Student: The target is a carboxypeptidase regulatory-like domain-containing protein from Planctomyces sp. SH-PL14, or possibly one domain of it.

Target sequence: MTRAFSVAHLLTGLVILGLTGCGGGSKPPSTLVPVTGVVKMDGKPSPFASVTYVAEGLKGGLGAVGFTDEEGKYELKWRGQEPGIQPGKYRVVISRIAMKDGTPVPRDKSAADVGAVETMPRRYSDYDVSELYLEVPAAGMTKDFELKSK

Starting minibinder: SQEEIEKLLEKVKEKIEKQEGGIKEFFELYEQLEELIETEEQLEEVKRELIKIQNRNAEYLFRRQ

The two are predicted to dock like this:
Amino acid sequence: MTRAFSVAHLLTGLVILGLTGCGGGSKPPSTLVPVTGVVKMDGKPSPFASVTYVAEGLKGGLGAVGFTDEEGKYELKWRGQEPGIQPGKYRVVISRIAMKDGTPVPRDKSAADVGAVETMPRRYSDYDVSELYLEVPAAGMTKDFELKSK
Amino acid sequence: SQEEIEKLLEKVKEKIEKQEGGIKEFFELYEQLEELIETEEQLEEVKRELIKIQNRNAEYLFRRQ
């Protein structure tokens, strides 16, 4: 019985016209795995927050980003486009820029022009001091964030 | 060079704050920045600054139709 579905079923008698330097040339993002989850603050959904998984090291760069919906649900998209993320280690930054009363920034205005503020504690929203570190496994994952205002 | 990195970071900031281009173009500019990075300190600076830009413009970048 085969437990590895992807590798065995990819051999369809093809000729691989790839680079001679396997892993030495460009870095194709061919292995994206799904990551979804829910963001909560003090037990309540946190809508319209950005969730950025920033790759460690020189590879992967900014990695993937998701944006939470009205129920606080996000799905990571590689470089903001394709669903998924490369497996690996990430520093996570969760940010929610909003009006002081908590409502979203109006579409036709910049955050600076309307005095919008970061509503997430710096330990989640500031890249330099974020406490959110994790590893994305090869199978993907569901990752919920239970954030605390204190 | 550091000068080229700083110039390109400012270009990204200006384009996104003026709502010119979108998420695809934001990441294309990041790819150009990646090619200029030579040190870990430069890598951390680029990540830090792009995260700030992305966070401040999240409504535009991610809720735009």
């Amino acid at each position: 019985m085969t437990r590895a579905f992807s590798v065995a079923h990819l051999l369809t008698g093809l000729v691989i016209l790839g680079l001679t330097g396997c892993g030495g040339g460009s870095k194709p993002p061919s292995t994206l795995v799904p990551v979804t989850g829910v963001v909560k603050m003090d037990g309540k959904p946190s809508p319209f927050a950005s969730v950025t998984y920033v790759a460690e090291g020189l590879k992967g760069g900014l990695g993937a980003v998701g944006f939470t919906d009205e129920e606080g649900k996000y799905e990571l998209k590689w470089r903001g486009q394709e669903p998924g993320i490369q497996p690996g280690k990430y520093r996570v930054v969760i940010s929610r820029i909003a009006m002081k009363d908590g409502t979203p920034v109006p579409r036709d205005k910049s955050a600076a022009d309307v005095g919008a503020v970061e509503t997430m504690p710096r330990r989640y929203s500031d890249y330099d001091v974020s406490e959110l570190y994790l590893e994305v496994p090869a199978a993907g994952m569901t990752k919920d964030f239970e954030l605390k205002s204190k | 060079s550091q000068e080229e990195i700083e110039k390109l970071l400012e270009k990204v900031k200006e384009k996104i704050e003026k709502q010119e281009g979108g998420i695809k173009e934001f990441f294309e500019l990041y790819e150009q920045l990646e090619e200029l990075i030579e040190t870990e300190e430069q890598l951390e600076e680029v990540k830090r600054e792009l995260i700030k830009i992305q966070n401040r413009n999240a409504e535009y970048l991610f809720r735009r139709q």

How does this design sit?

Tutor: Every structure and outcome here is computed rather than measured. The binder lays its second and third helices against the target's strands and loops. Binder F26, F27, Y30, L50 and I51 gather around target L62. Along the third helix, binder E44 and R48 meet target Y127 and D128, K47 reaches the target backbone, and A58 and F62 rest against target F67.

Student: Taking that as the incumbent, our best design so far, what's the likely effect of the binder replacements K24->R and E44->L?

Tutor: Likely a loss in binding. R24 gains a hydrogen bond to target Q81, but leucine cannot keep the one E44 makes to target Y127, which may cost more.

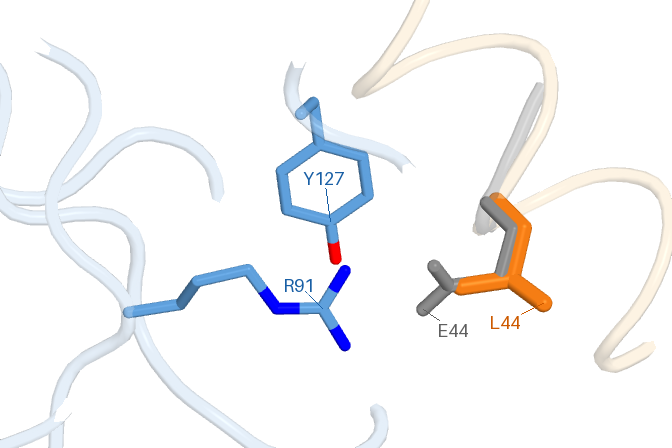
E44->L beside target R91 and Y127, with the old side chain gray, the new one orange and target residues blue. The close-ups each come from a single predicted structure, whose polar contacts are dashed; the text counts only contacts that most of the models share.

Student: True or false: relative to the incumbent, E34->T, R48->H and N55->R would favor binding.

Tutor: False; they are predicted to disfavor it strongly. T34 touches target L58, and R55 trades a hydrogen bond to target S50 for links to E118 and S125. H48 reduces the salt bridge with target D128 to a hydrogen bond, one plausible cost.

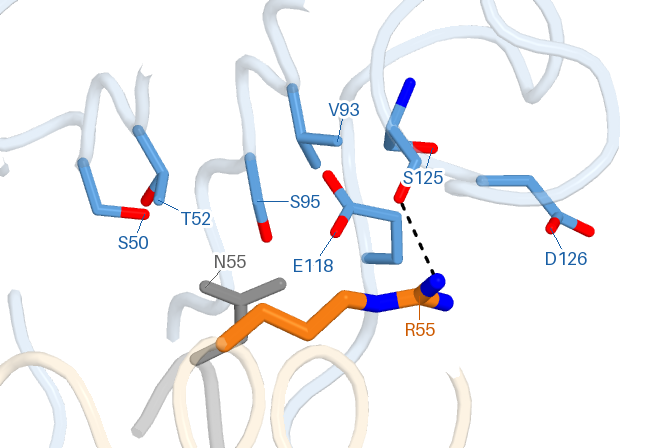
N55->R among target S50, S95, E118 and S125.

Student: Would you expect I23->M and I37->M to loosen the binder's hold?

Tutor: Yes, in the model it loosens. M23 lies against target G80 as isoleucine does, and neither residue at binder position 37 keeps steady contact. The contacts don't explain this loss.

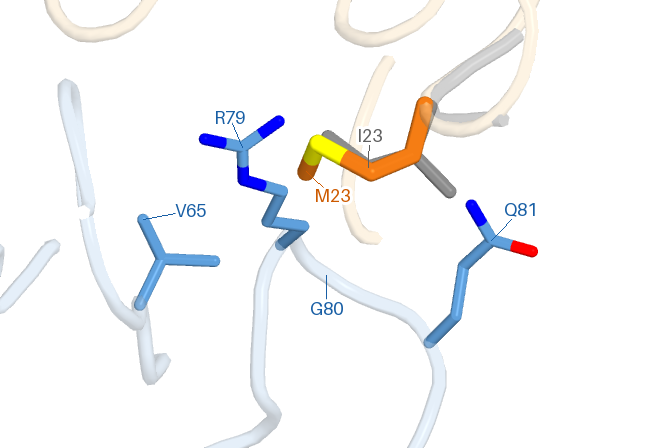
I23->M near target R79, G80 and Q81.

Student: Assume Y30->I and L43->R are introduced. Is binding predicted to drop?

Tutor: No, it's predicted to stay about level. I30 keeps target L62 but lets go of G61 and R79, while R43 adds a hydrogen bond to the backbone of target G57. These changes may offset each other.

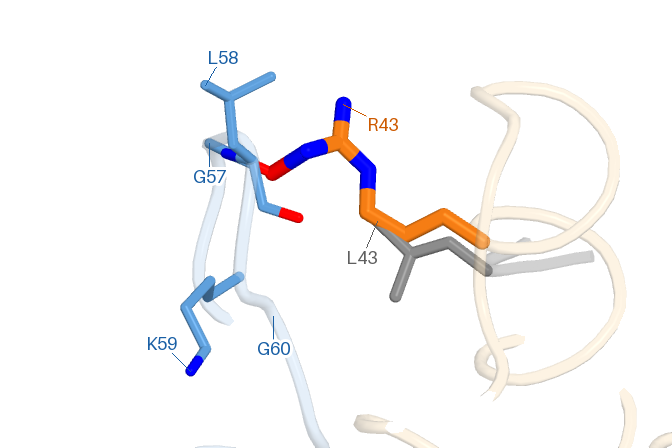
L43->R beside target G57 and L58.

Student: Weaker or stronger: the binder with L43->A and E59->R?

Tutor: Stronger, by prediction, so this candidate becomes the incumbent. A43 still touches target L58. Where E59 meets only target V105, the long arginine also lies against F48, F67 and R107 and donates a hydrogen bond to the V105 backbone. That reach may outweigh the like charge of target R107, though neither replacement is tried alone.

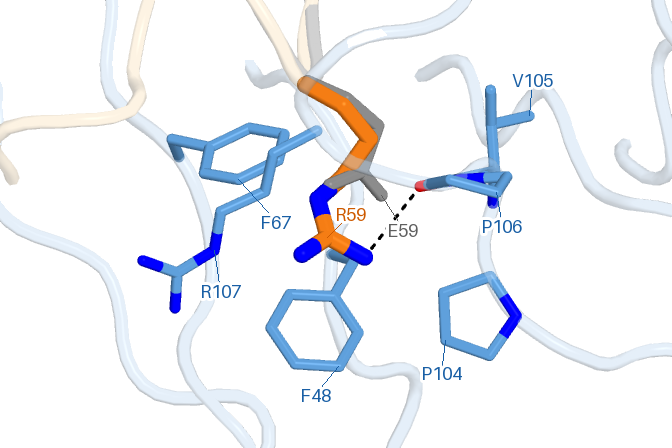
E59->R among target F48, F67, V105 and R107.

Student: What consequence do I23->S, E34->N and A43->F have for binding?

Tutor: Predicted binding becomes much weaker. F43 covers target G57 and L58, and S23 only grazes the target. N34 gives up the hydrogen bonds E34 makes in this incumbent with target K59 and G60, perhaps unsettling the second helix.

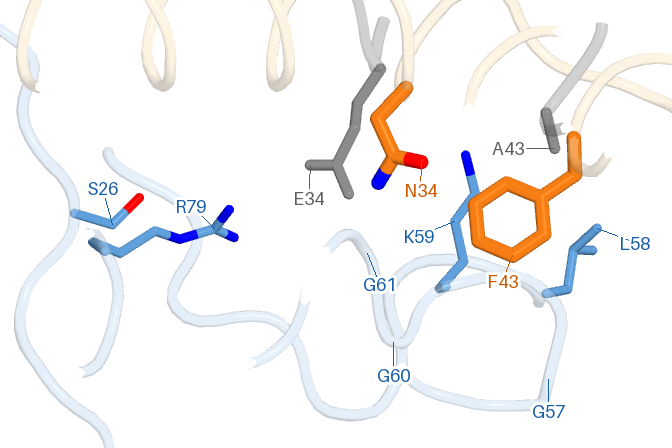
A43->F and E34->N along the target loop from G57 to G61.

Student: What's the likely effect of F27->M, E44->D and R48->F?

Tutor: Likely a large loss. The F27 ring spans target L62, V65, R79 and G80, whereas methionine keeps only R79. D44 preserves the hydrogen bond to target Y127, but F48 cannot form a salt bridge with target D128. Both the lost ring and the lost charge may matter.

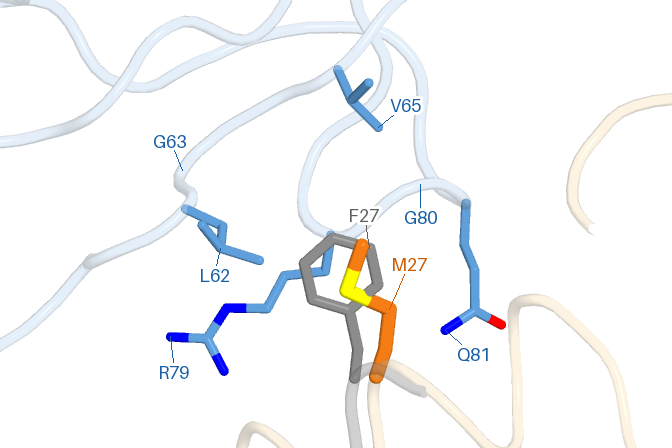
F27->M near target L62, V65, R79 and G80.

Student: True or false: I23->L and Y30->H would improve on the incumbent's binding.

Tutor: False; the prediction is weaker binding. L23 settles against target G80. H30 keeps a hydrogen bond to the backbone of target L62 but loses the one to G61 and the contact with R79. Binder R59 also leaves target F67, so the cause is hard to place.

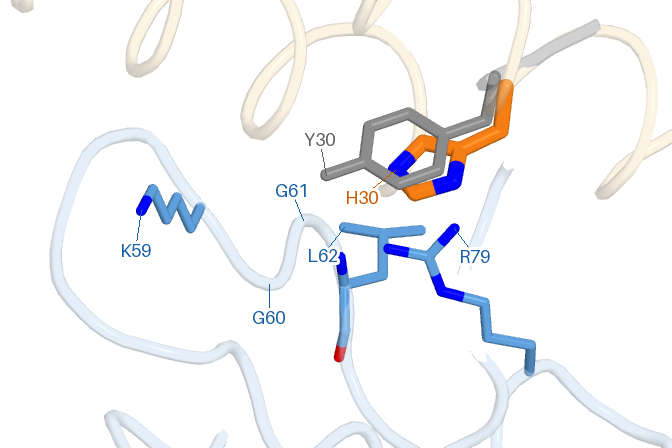
Y30->H beside target G61, L62 and R79.

Student: Would you expect E35->L, E40->Y and Q54->N to loosen the hold?

Tutor: No, the modelled hold is essentially unchanged. Binder positions 35 and 40 hardly engage the target, before or after. The shorter N54 hydrogen-bonds to target S50 instead of T52, while binder N55 switches from S50 to the backbone of target S125, apparently an even exchange.

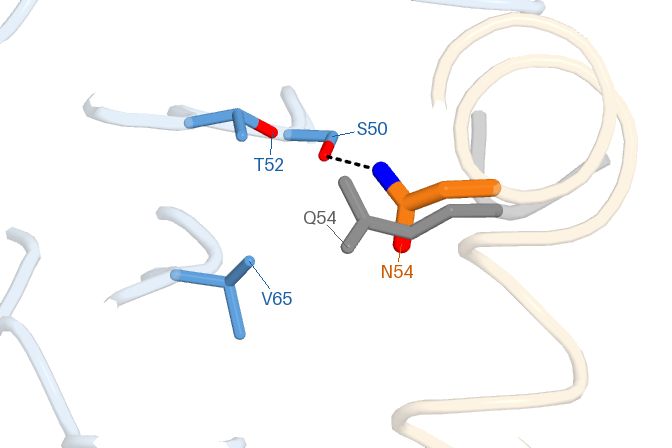
Q54->N near target S50, T52 and V65.

Student: Suppose Q54->L and R63->Y go in. Is binding predicted to drop?

Tutor: No, it should stay roughly level. Leucine forfeits the hydrogen bond to target T52, and Y63 leans on target R107, which R63 only brushes. That hydrogen bond looks dispensable, unless the tyrosine compensates.

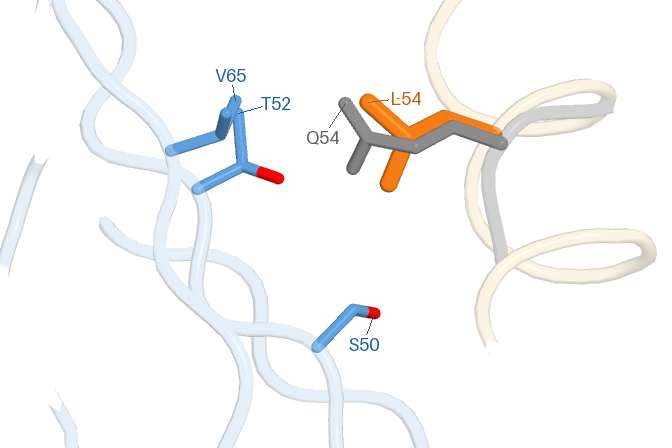
Q54->L near target S50, T52 and V65.

Student: Weaker or stronger with N55->A and A58->Y?

Tutor: Much weaker, as modelled. A55 loses the hydrogen bond to target S50 and most contact with S95. Y58 meets target F67 just as alanine does, so its bulk finds no new partner and may crowd the helix.

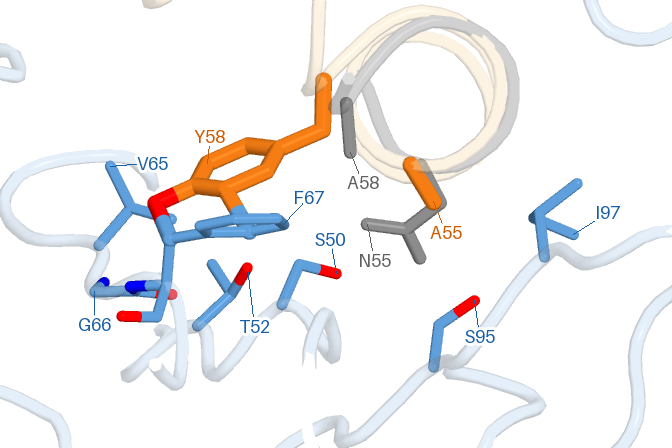
N55->A and A58->Y facing target S50, F67 and S95.

Student: What do E34->D and K47->R do to binding?

Tutor: Next to nothing, by prediction. D34 retains the hydrogen bond to the backbone of target G60, and R47 retains lysine's bonds to the backbone of target A55 and G57. Each keeps its charge and much of its role, which probably explains the tolerance.

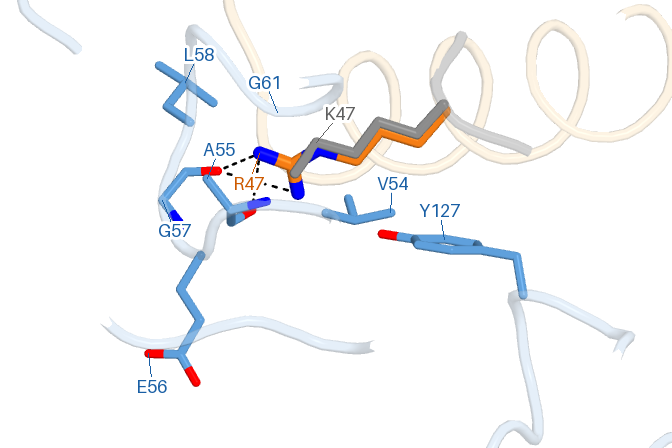
K47->R among target V54, A55, G57 and Y127.

Student: What's the likely effect of F27->D, A58->E and R59->L?

Tutor: Likely a steep loss, with a shifted pose. D27 forms a salt bridge with target R79 but abandons L62 and V65. E58 puts a charge against target F67, and L59 keeps only a nonpolar contact with target V105. The new salt bridge seems a poor return for all this.

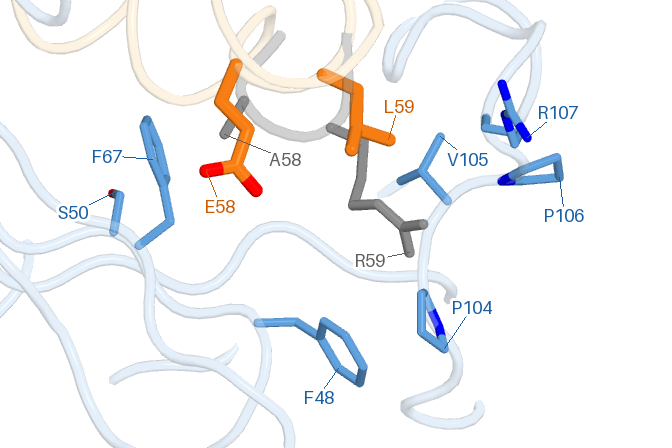
R59->L and A58->E near target F48, F67 and V105.

Student: True or false: F27->Q and N55->S would favor binding over the incumbent.

Tutor: False; they are expected to disfavor it. S55 hydrogen-bonds to target S50 and S95, but Q27 turns toward target Q81 and E82. The pose shifts and binder F26 leaves target L62, suggesting that the ring at position 27 helps seat this helix.

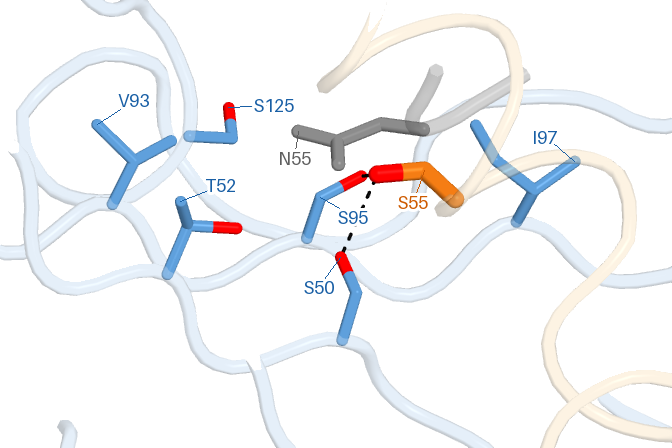
N55->S beside target S50 and S95.

Student: Would you expect E31->K, K47->R and A58->L to loosen the hold?

Tutor: Yes, it's predicted to loosen greatly. R47 preserves lysine's contacts and is tolerated earlier, so suspicion falls on the others. K31 loses glutamate's contact with target S26, and L58 brings bulk against target S50 and F67, where space may be tight.

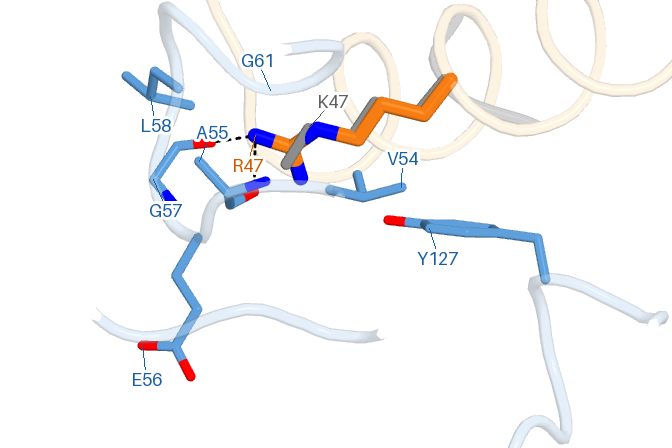
K47->R beside target A55, G57, G61 and Y127.

Student: Assume F26->D and E34->V. Is binding predicted to drop?

Tutor: Yes, sharply. D26 gives up phenylalanine's contact with target L62. V34 keeps a backbone hydrogen bond to target K59 but loses the bond to G60. Binder F27 and Y30 also shed contacts, as though the whole hydrophobic cluster were loosening.

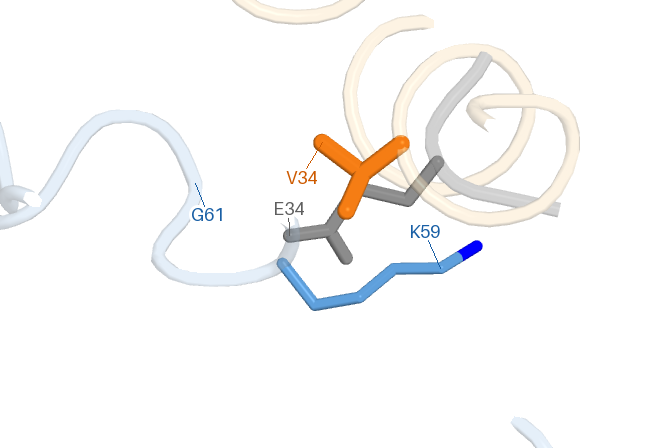
E34->V near target K59 and G61, with the old binder laid onto the new pose.

Student: Weaker or stronger with Y30->H, I51->V and Q54->L?

Tutor: Stronger in the prediction, making this the incumbent. H30 hydrogen-bonds to target R79 as well as the L62 backbone. The smaller V51 keeps isoleucine's contacts with target L62, V93 and Y127, while L54 gives up the bond to target T52. Y30->H appears earlier in a losing candidate, without the R79 bond, and Q54->L in a neutral one, so the gain may come from V51 or from the combination.

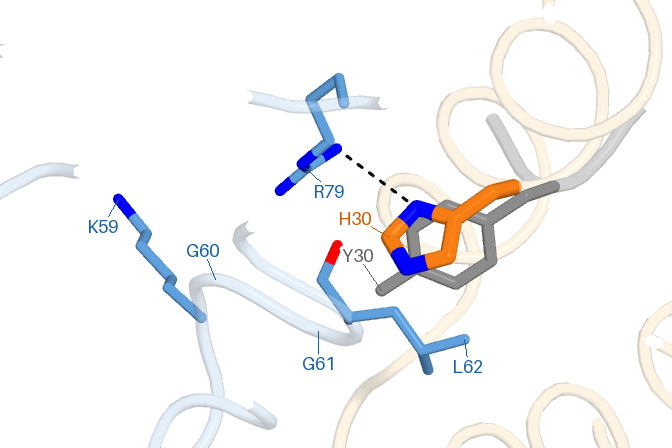
Y30->H among target G60, G61, L62 and R79.

Student: What consequence do F27->L, E44->P and R59->K have?

Tutor: Computed binding becomes far weaker. L27 retains only target R79. P44 loses the hydrogen bond to target Y127, and proline may distort the helix. K59 still bonds to the backbone of target V105 but no longer lies against F48. Any of these could contribute.

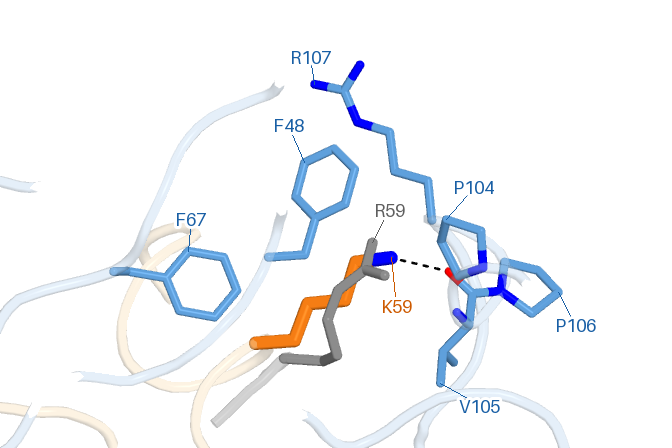
R59->K near target F48, F67 and V105.

Student: Which design comes out best overall?

Tutor: The one carrying L43->A, E59->R, Y30->H, I51->V and Q54->L. It is predicted to bind far better than the start, with a confidently modelled interface.

Final sequence: SQEEIEKLLEKVKEKIEKQEGGIKEFFELHEQLEELIETEEQAEEVKRELVKILNRNARYLFRRQ

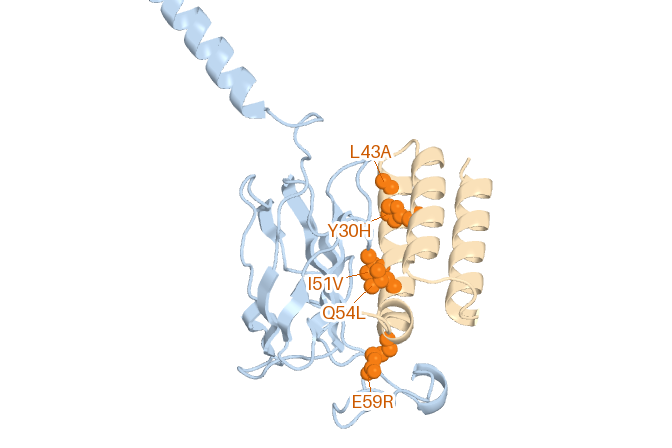
The whole final complex, with the target pale blue, the binder pale orange and side chains that differ from the start as orange spheres.

Student: So what does this target want from a binder?

Tutor: Because replacements come in groups, each lesson is an inference. The predictions favor a hydrophobic cluster around target L62, built from binder F26, F27, L50 and V51, with H30 adding hydrogen bonds. They favor an acid at binder 34 for the target's glycine-rich loop, and a long, positive side chain at 47 for the backbone of target A55 and G57. Binder E44 and R48 suit target Y127 and D128, and N55 suits the target's serines. Around target F48, F67 and V105, they favor a small A58 between the long R59 and the aromatic F62. Binder positions 43 and 54 look more forgiving.

They argue against giving up either ring at binder 26 and 27, enlarging A58, or removing the charges at 34 and 48. Candidates that alter I23, E44 or N55 also fare worse, even when a new hydrogen bond or salt bridge appears.